Researcher: The target is the adaptor protein ClpS core domain-containing protein from Emiliania huxleyi: MADAMPPRARAPTMDATSSARGELCSVLLMDDGFNMREYVARVLMMVCELSESEADRLMMQAHWEYSSVVGTWERPVAQHICDGLKQAGLHAAIQPESAIQTDSDEPS

The starting nanobody, numbered sequentially along its chain, is: QVQLVETGGGLVQAGGSLRLSCATSGFTFSRRLTGWYRQAPGKERELVASILGEGLILYADSVKGRFTISRDNAKNTISLEMNSLKPDDTAVYYCNISNLRSGRLSNWGQGTQVTVSS

Predicted structure:
Amino acid sequence: MADAMPPRARAPTMDATSSARGELCSVLLMDDGFNMREYVARVLMMVCELSESEADRLMMQAHWEYSSVVGTWERPVAQHICDGLKQAGLHAAIQPESAIQTDSDEPS
Amino acid sequence: QVQLVETGGGLVQAGGSLRLSCATSGFTFSRRLTGWYRQAPGKERELVASILGEGLILYADSVKGRFTISRDNAKNTISLEMNSLKPDDTAVYYCNISNLRSGRLSNWGQGTQVTVSS
């Protein structure tokens, strides 16, 4: 009785189990010379669920530094946040985390 | 603990319609990004439609005008009405509720298969 042993109770491994993390992307708010400060801050509060103080800080950072990072999310979420900001008339973009920061294994 | 159950998928001819439903339990929809995602074989999961915060609705360009997302906060459900379906819409569809304070999506359900034949 040398038949191949049935795979014992070993469940078929349906998850090859890379809980491969989705790519993280930052959402950037870029400075524009048109929108009122109060409007920009309110959009940030509504779309990104930020407090008034957080929204004011990020809006002022974009003004002084040309952009600010509003938040970082997996690409699908980041894209929809970015689209929401654009739909409200703000200048926004996403930037993949790999484009911003390399893994710390690189020699420097 | 969030539990998400997707239903309503199936096989449909191109040009047809389906309505997906997602029952949720364990918390309310308030102050959350809720949405429908899809993943075709060999492709990354993509966001199809979402309801953000107080009701801002966004669609992926590929589905605008054809899909409609809705949310019923009293029943803790979100729905996706899909019209004018195309073979390219074939995928497993998932609902998800994201806490915007976290950068990661988690707690995916098993999804519901939508297959659109030519």
């Amino acid at each position: 009785m040398a038949d191949a042993m049935p795979p014992r109770a070993r469940a078929p491994t349906m998850d090859a189990t890379s809980s491969a993390r989705g790519e993280l992307c930052s959402v950037l708010l870029m400075d524009d010379g048109f929108n009122m400060r109060e409007y920009v801050a309110r959009v940030l509060m509504m779309v990104c669920e930020l407090s008034e103080s957080e929204a004011d800080r990020l809006m002022m950072q974009a003004h002084w530094e040309y952009s600010s990072v509003v938040g970082t999310w997996e690409r699908p979420v980041a894209q929809h946040i970015c689209d929401g900001l654009k739909q409200a008339g703000l200048h926004a973009a996403i930037q993949p985390e790999s484009a911003i920061q390399t893994d710390s294994d690189e020699p420097s | 603990q969030v539990q998400l159950v997707e239903t309503g998928g199936g096989l449909v001819q191109a040009g047809g319609s389906l309505r997906l439903s997602c029952a949720t339990s364990g918390f309310t929809f308030s102050r959350r990004l809720t949405g429908w995602y899809r993943q075709a074989p060999g492709k990354e999961r993509e966001l199809v439609a979402s309801i953000l915060g107080e009701g801002l609705i966004l669609y992926a360009d590929s589905v605008k005008g054809r899909f409609t997302i809705s949310r019923d906060n009293a029943k803790n459900t979100i729905s996706l009405e899909m019209n004018s379906l195309k073979p390219d819409d074939t995928a497993v569809y998932y609902c998800n509720i994201s806490n915007l304070r976290s950068g990661r999506l988690s707690n995916w359900g098993q999804g519901t298969q939508v297959t659109v034949s030519s």

Modeller: All structures and outcomes here are computed predictions, plausible but untested by experiment.

Researcher: The first round puts histidine in place of Leu105, in the binder's CDR3. What happens to predicted affinity?

Modeller: It falls. Neither version docks convincingly, so contacts can't explain why.

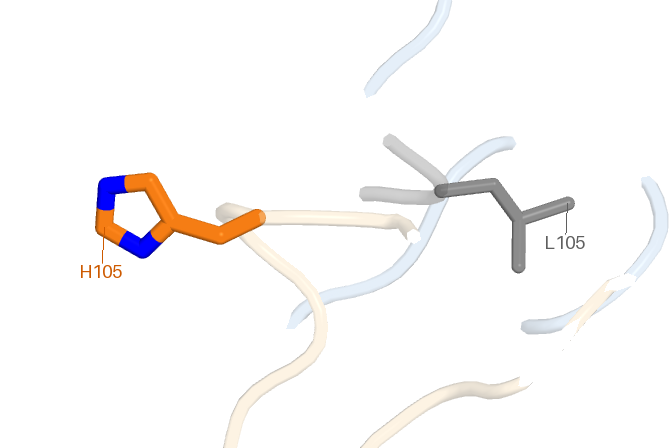
Histidine in place of Leu105, with no target residue nearby; close-ups show old side chains gray, new ones orange and target residues blue. Throughout, dashed lines are the polar contacts of just the one model drawn; only those that persist from model to model count as bonds in the text.

Researcher: How does leucine in place of Ser98, also in CDR3, alter recognition?

Modeller: Predicted recognition worsens, and the binder's placement stays uncertain.

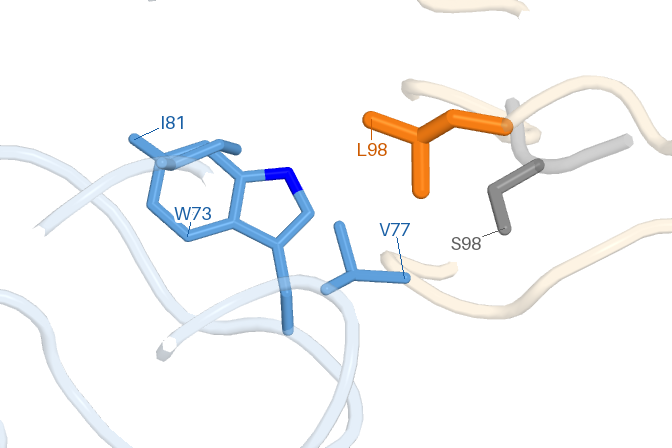
Leucine in place of Ser98, with target Trp73, Val77 and Ile81.

Researcher: I only have budget for improvements. Does alanine in place of CDR3's Arg104 qualify?

Modeller: It doesn't; expected binding goes down, again without a reliable pose to interpret.

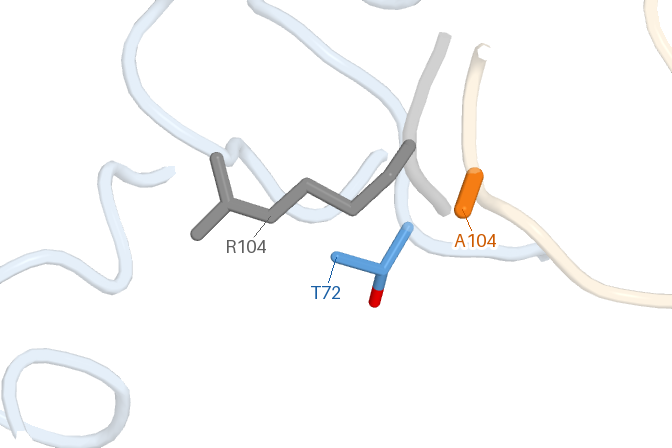
Alanine in place of Arg104, with target Thr72.

Researcher: Describe the affinity change with asparagine in place of Ser50, in CDR2.

Modeller: Predicted affinity falls. The docking remains too uncertain to suggest a cause.

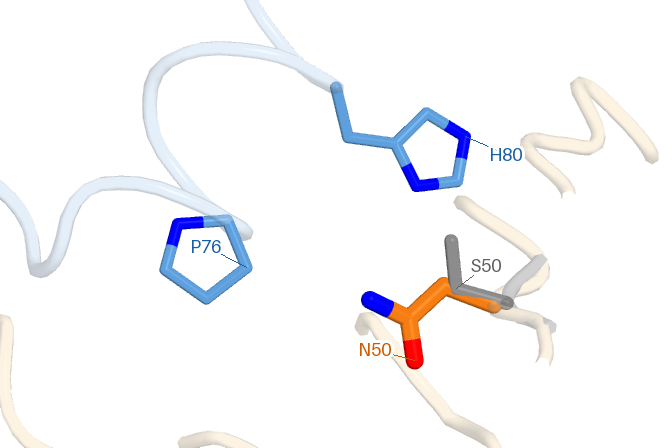
Asparagine in place of Ser50, with target Pro76 and His80.

Researcher: How does arginine in place of CDR2's Leu58 affect recognition?

Modeller: Modelled recognition improves, making this the baseline. A credible pose emerges, with Arg58 against target Gln79 and His80 and forming a salt bridge to Asp83. That charge pairing, impossible for leucine, probably anchors the binder on this helix.

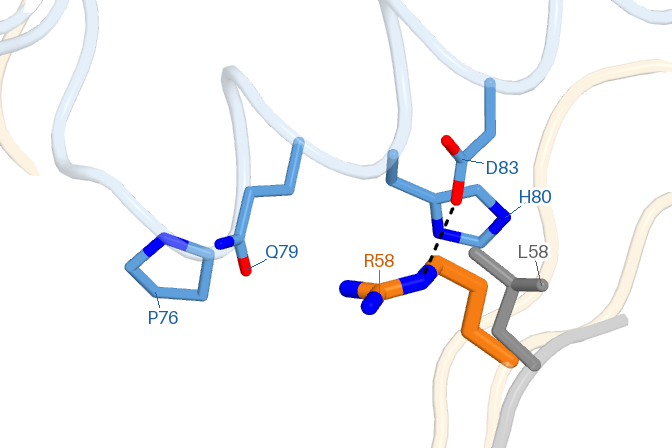
Arginine in place of Leu58, with target Gln79, His80 and Asp83.

Researcher: Is proline in place of Arg32, with phenylalanine in place of Leu100 and tyrosine in place of Arg104, worth funding?

Modeller: CDR1's Arg32 pairs with target Glu49. In CDR3, Leu100 nestles against target Cys48, Glu49, Trp73 and Ile81, while Arg104 meets target Arg21, Gly22, Leu24 and Glu74. The variant doesn't qualify; predicted binding drops sharply. No dependable pose remains. Lost charges or aromatic crowding could be responsible, but no mutation is isolated.

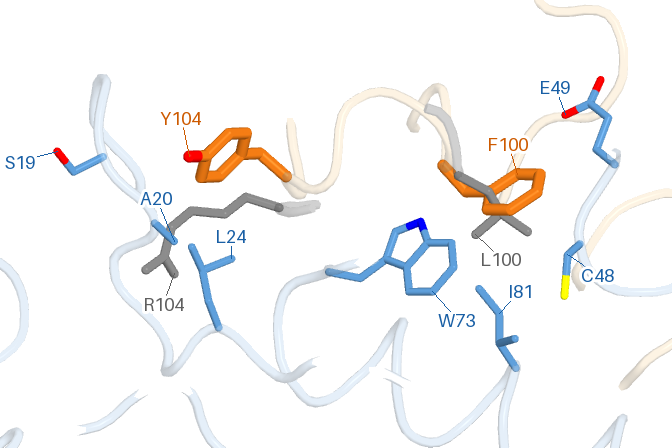
Phenylalanine in place of Leu100 and tyrosine in place of Arg104, with target Leu24, Glu49 and Trp73.

Researcher: What happens to affinity with isoleucine in place of Leu33, tryptophan in place of Leu100 and isoleucine in place of Leu105?

Modeller: CDR1's Leu33 touches target Val77, His80 and Ile81, Leu100 adjoins target Trp73, and Leu105 rests on target Glu74 and Val77. Predicted affinity falls. The pose becomes uncertain, perhaps because these surfaces need particular shapes as well as hydrophobicity.

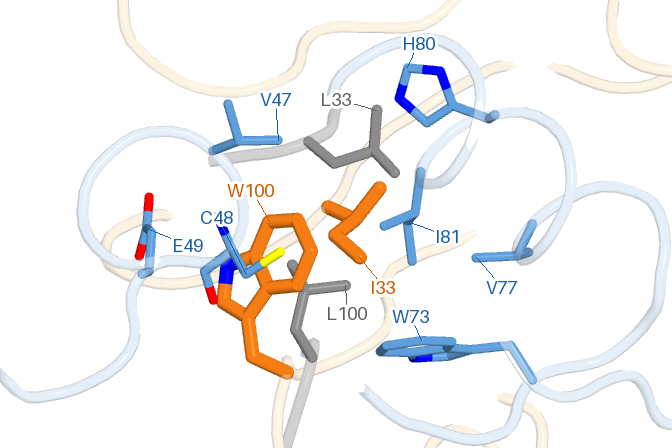
Tryptophan in place of Leu100 and isoleucine in place of Leu33, with target Trp73, Val77 and Ile81.

Researcher: How does phenylalanine in place of Leu105, alone, alter recognition?

Modeller: Besides its packing, Leu105 makes a backbone hydrogen bond to target Glu74. Predicted recognition becomes much worse. The binder loses its defined placement, suggesting the rigid ring fits poorly here.

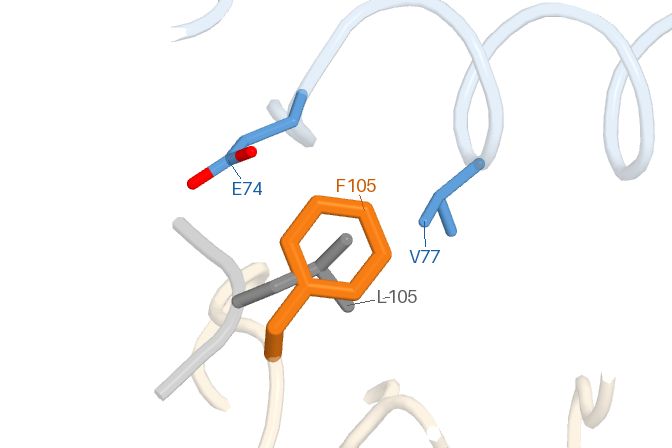
Phenylalanine in place of Leu105, with target Glu74 and Val77.

Researcher: In CDR2, take serine in place of Glu54, phenylalanine in place of Leu56 and glutamine in place of Arg58. Does that earn my budget?

Modeller: Binder Glu54 has no stable partner, while Leu56 and Arg58 both engage target His80 and Asp83. It qualifies; predicted binding rises greatly, and all three mutations enter the baseline.

The binder repositions. Ser54's backbone hydrogen-bonds to target Glu49, Phe56 covers target Met46 and Val47, and Gln58 bonds to target His80's backbone. Framework Tyr37 and Leu47 gain packing on target Val77 and His80 respectively, though Arg32 loses its salt bridge. Covering a hydrophobic patch and removing an acid near target Glu49 may both help, but the credit can't be divided.

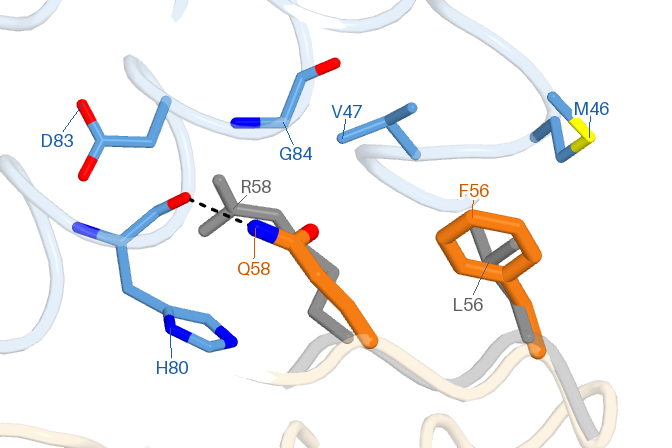
Glutamine in place of Arg58 and phenylalanine in place of Leu56, with target Met46, Val47 and His80.

Researcher: Describe the affinity change with isoleucine in place of Phe56, the ring covering that patch.

Modeller: Predicted affinity falls steeply. Ile56 finds no lasting contact, the pose shifts, and Ser54 leaves target Glu49. The patch seems to need the ring's reach and breadth.

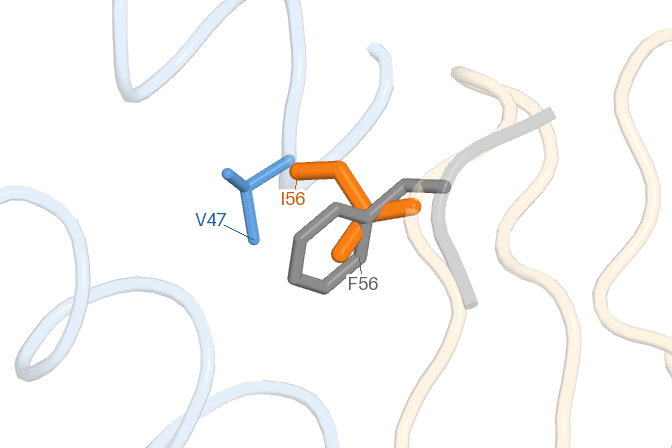
Isoleucine in place of Phe56, with target Val47.

Researcher: How does aspartate in place of Ser54, which contacts target Glu49, change recognition?

Modeller: It is predicted to worsen greatly, leaving no trustworthy pose. Repulsion from target Glu49 is plausible, and would fit the earlier glutamate's lack of contact.

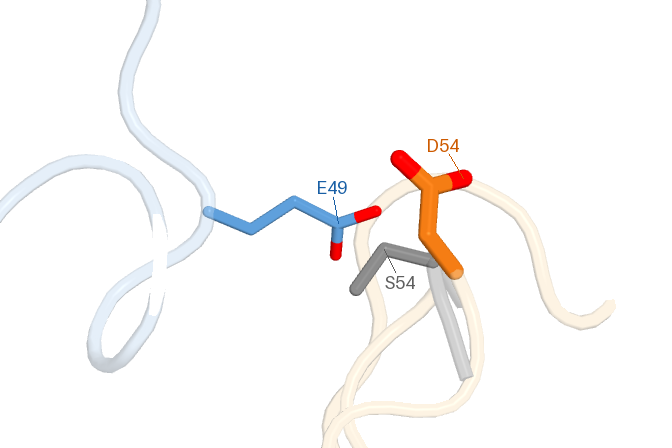
Aspartate in place of Ser54, with target Glu49.

Researcher: Does glycine in place of CDR3's Arg101 make the budget?

Modeller: Arg101 forms a salt bridge with the target's Glu54. The mutation doesn't qualify; expected binding plunges. Glycine holds no steady contact, and the binder shifts, separating Phe56 from target Val47. The bridge probably helps set the orientation, though glycine may also loosen the loop.

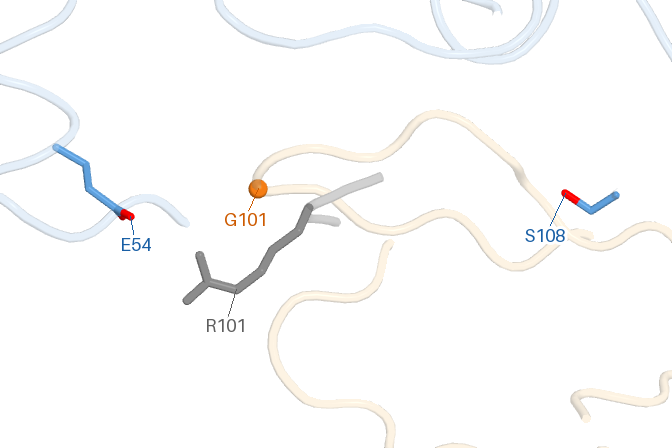
Glycine in place of Arg101, with target Glu54 and Ser108.

Researcher: What does phenylalanine in place of CDR2's Tyr59 do to affinity?

Modeller: Tyr59 only grazes target His80. Predicted affinity falls sharply. Phe59 just brushes target His80 and Gln87, so the contacts don't explain why losing a hydroxyl costs so much.

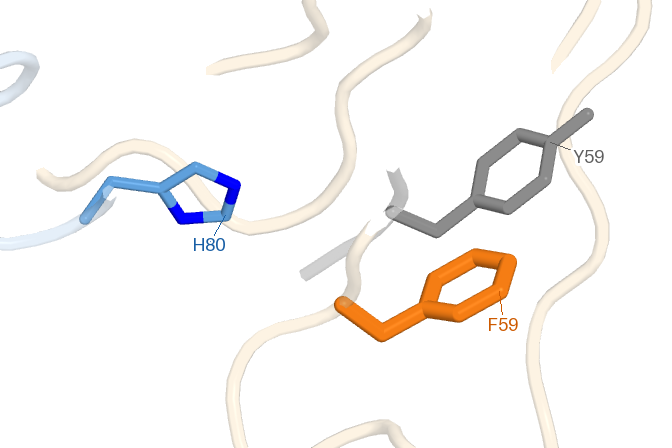
Phenylalanine in place of Tyr59, with target His80.

Researcher: How does recognition respond to arginine in place of Gln58, phenylalanine in place of Tyr59 and aspartate in place of Ser102?

Modeller: Gln58 and CDR3's Ser102 hydrogen-bond to the target backbone at His80 and Thr72 respectively; Tyr59 is peripheral. Modelled recognition worsens greatly. Arg58 regains target Asp83, but Phe59 has no stable contact, Asp102 merely skims target Trp73, and framework packing is lost as the binder moves. Phe59 was already harmful alone, so the others' share is unclear.

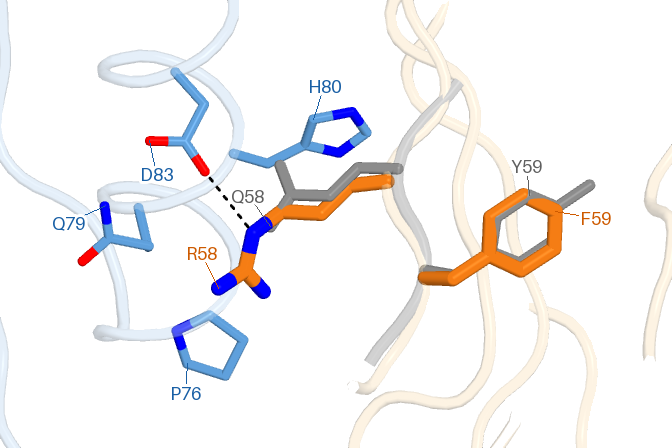
Arginine in place of Gln58 and phenylalanine in place of Tyr59, with target Gln79, His80 and Asp83.

Researcher: Should I fund isoleucine in place of Arg31, in CDR1?

Modeller: Arg31 hydrogen-bonds to target Glu49's backbone. The mutation doesn't qualify; predicted binding is far weaker. Ile31 has no steady partner, and the pose shifts at the expense of Tyr37 and Leu47 packing. A branched hydrophobic residue may suit this loop poorly.

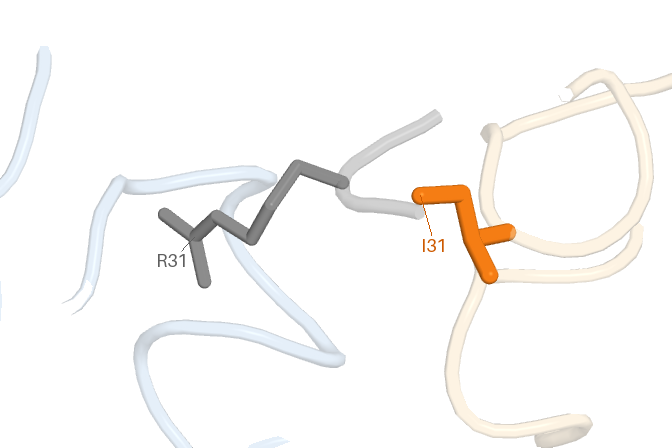
Isoleucine in place of Arg31, with no target residue close enough to show.

Researcher: Describe the affinity change with glycine in place of that same Arg31.

Modeller: Predicted affinity rises, and Gly31 joins the baseline. It hardly reaches target Glu49, and some contacts go elsewhere, but CDR3 gains others: Leu100 packs against target Trp73, while target Glu74 takes a backbone hydrogen bond from Gly103 and a salt bridge from Arg104. Isoleucine also removed arginine's bond, so glycine's smallness or flexibility probably makes the difference.

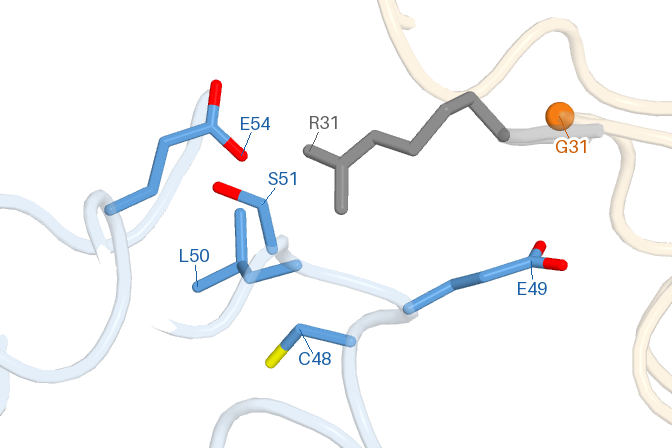
Glycine in place of Arg31, with target Cys48, Glu49 and Leu50.

Researcher: How do threonine in place of Ser54, proline in place of Arg101 and methionine in place of Leu105 alter recognition?

Modeller: The old residues engage target Glu49, Glu54 and Glu74 respectively. Predicted recognition is much worse. In a shifted pose, Thr54 keeps the backbone bond, Pro101 lies against target Leu50 without the salt bridge, and Met105 scarcely meets target Glu74. The lost bridge echoes Gly101, although any of the three could contribute.

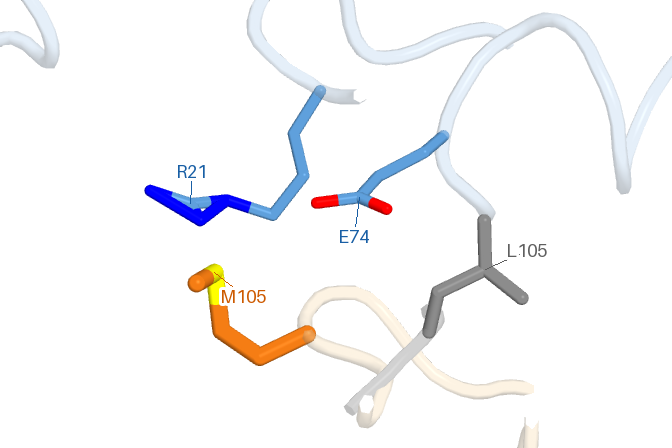
Methionine in place of Leu105, with target Arg21 and Glu74.

Researcher: Which design is best overall?

Modeller: The one carrying Gly31, Ser54, Phe56 and Gln58, with a confident modelled interface and far better predicted binding than the start: QVQLVETGGGLVQAGGSLRLSCATSGFTFSGRLTGWYRQAPGKERELVASILGSGFIQYADSVKGRFTISRDNAKNTISLEMNSLKPDDTAVYYCNISNLRSGRLSNWGQGTQVTVSS

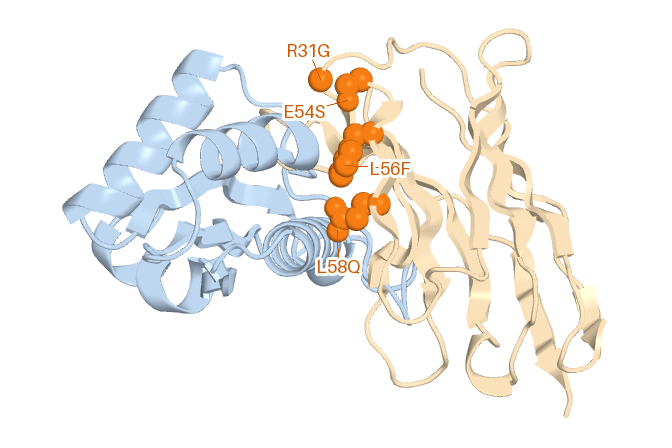
The final complex, target pale blue and binder pale orange, with side chains that differ from the start as orange spheres.

Researcher: What does this target want from a binder?

Modeller: The predictions favor an aromatic ring at binder position 56 over target Met46 and Val47, and arginine at 101 opposite target Glu54. They favor leucines at 100 and 105, combining packing with backbone hydrogen bonds along the target's Trp73 and Glu74 strand, supported by Arg104. The target helix bearing Val77 and His80 takes packing from binder Tyr37 and Leu47 and a hydrogen bond from Gln58. Glycine suits binder position 31, and small, neutral serine suits 54.

They disfavor an acid at binder position 54, isoleucine at 31 or 56, rings at 105, and removing Arg101 or the hydroxyl of Tyr59.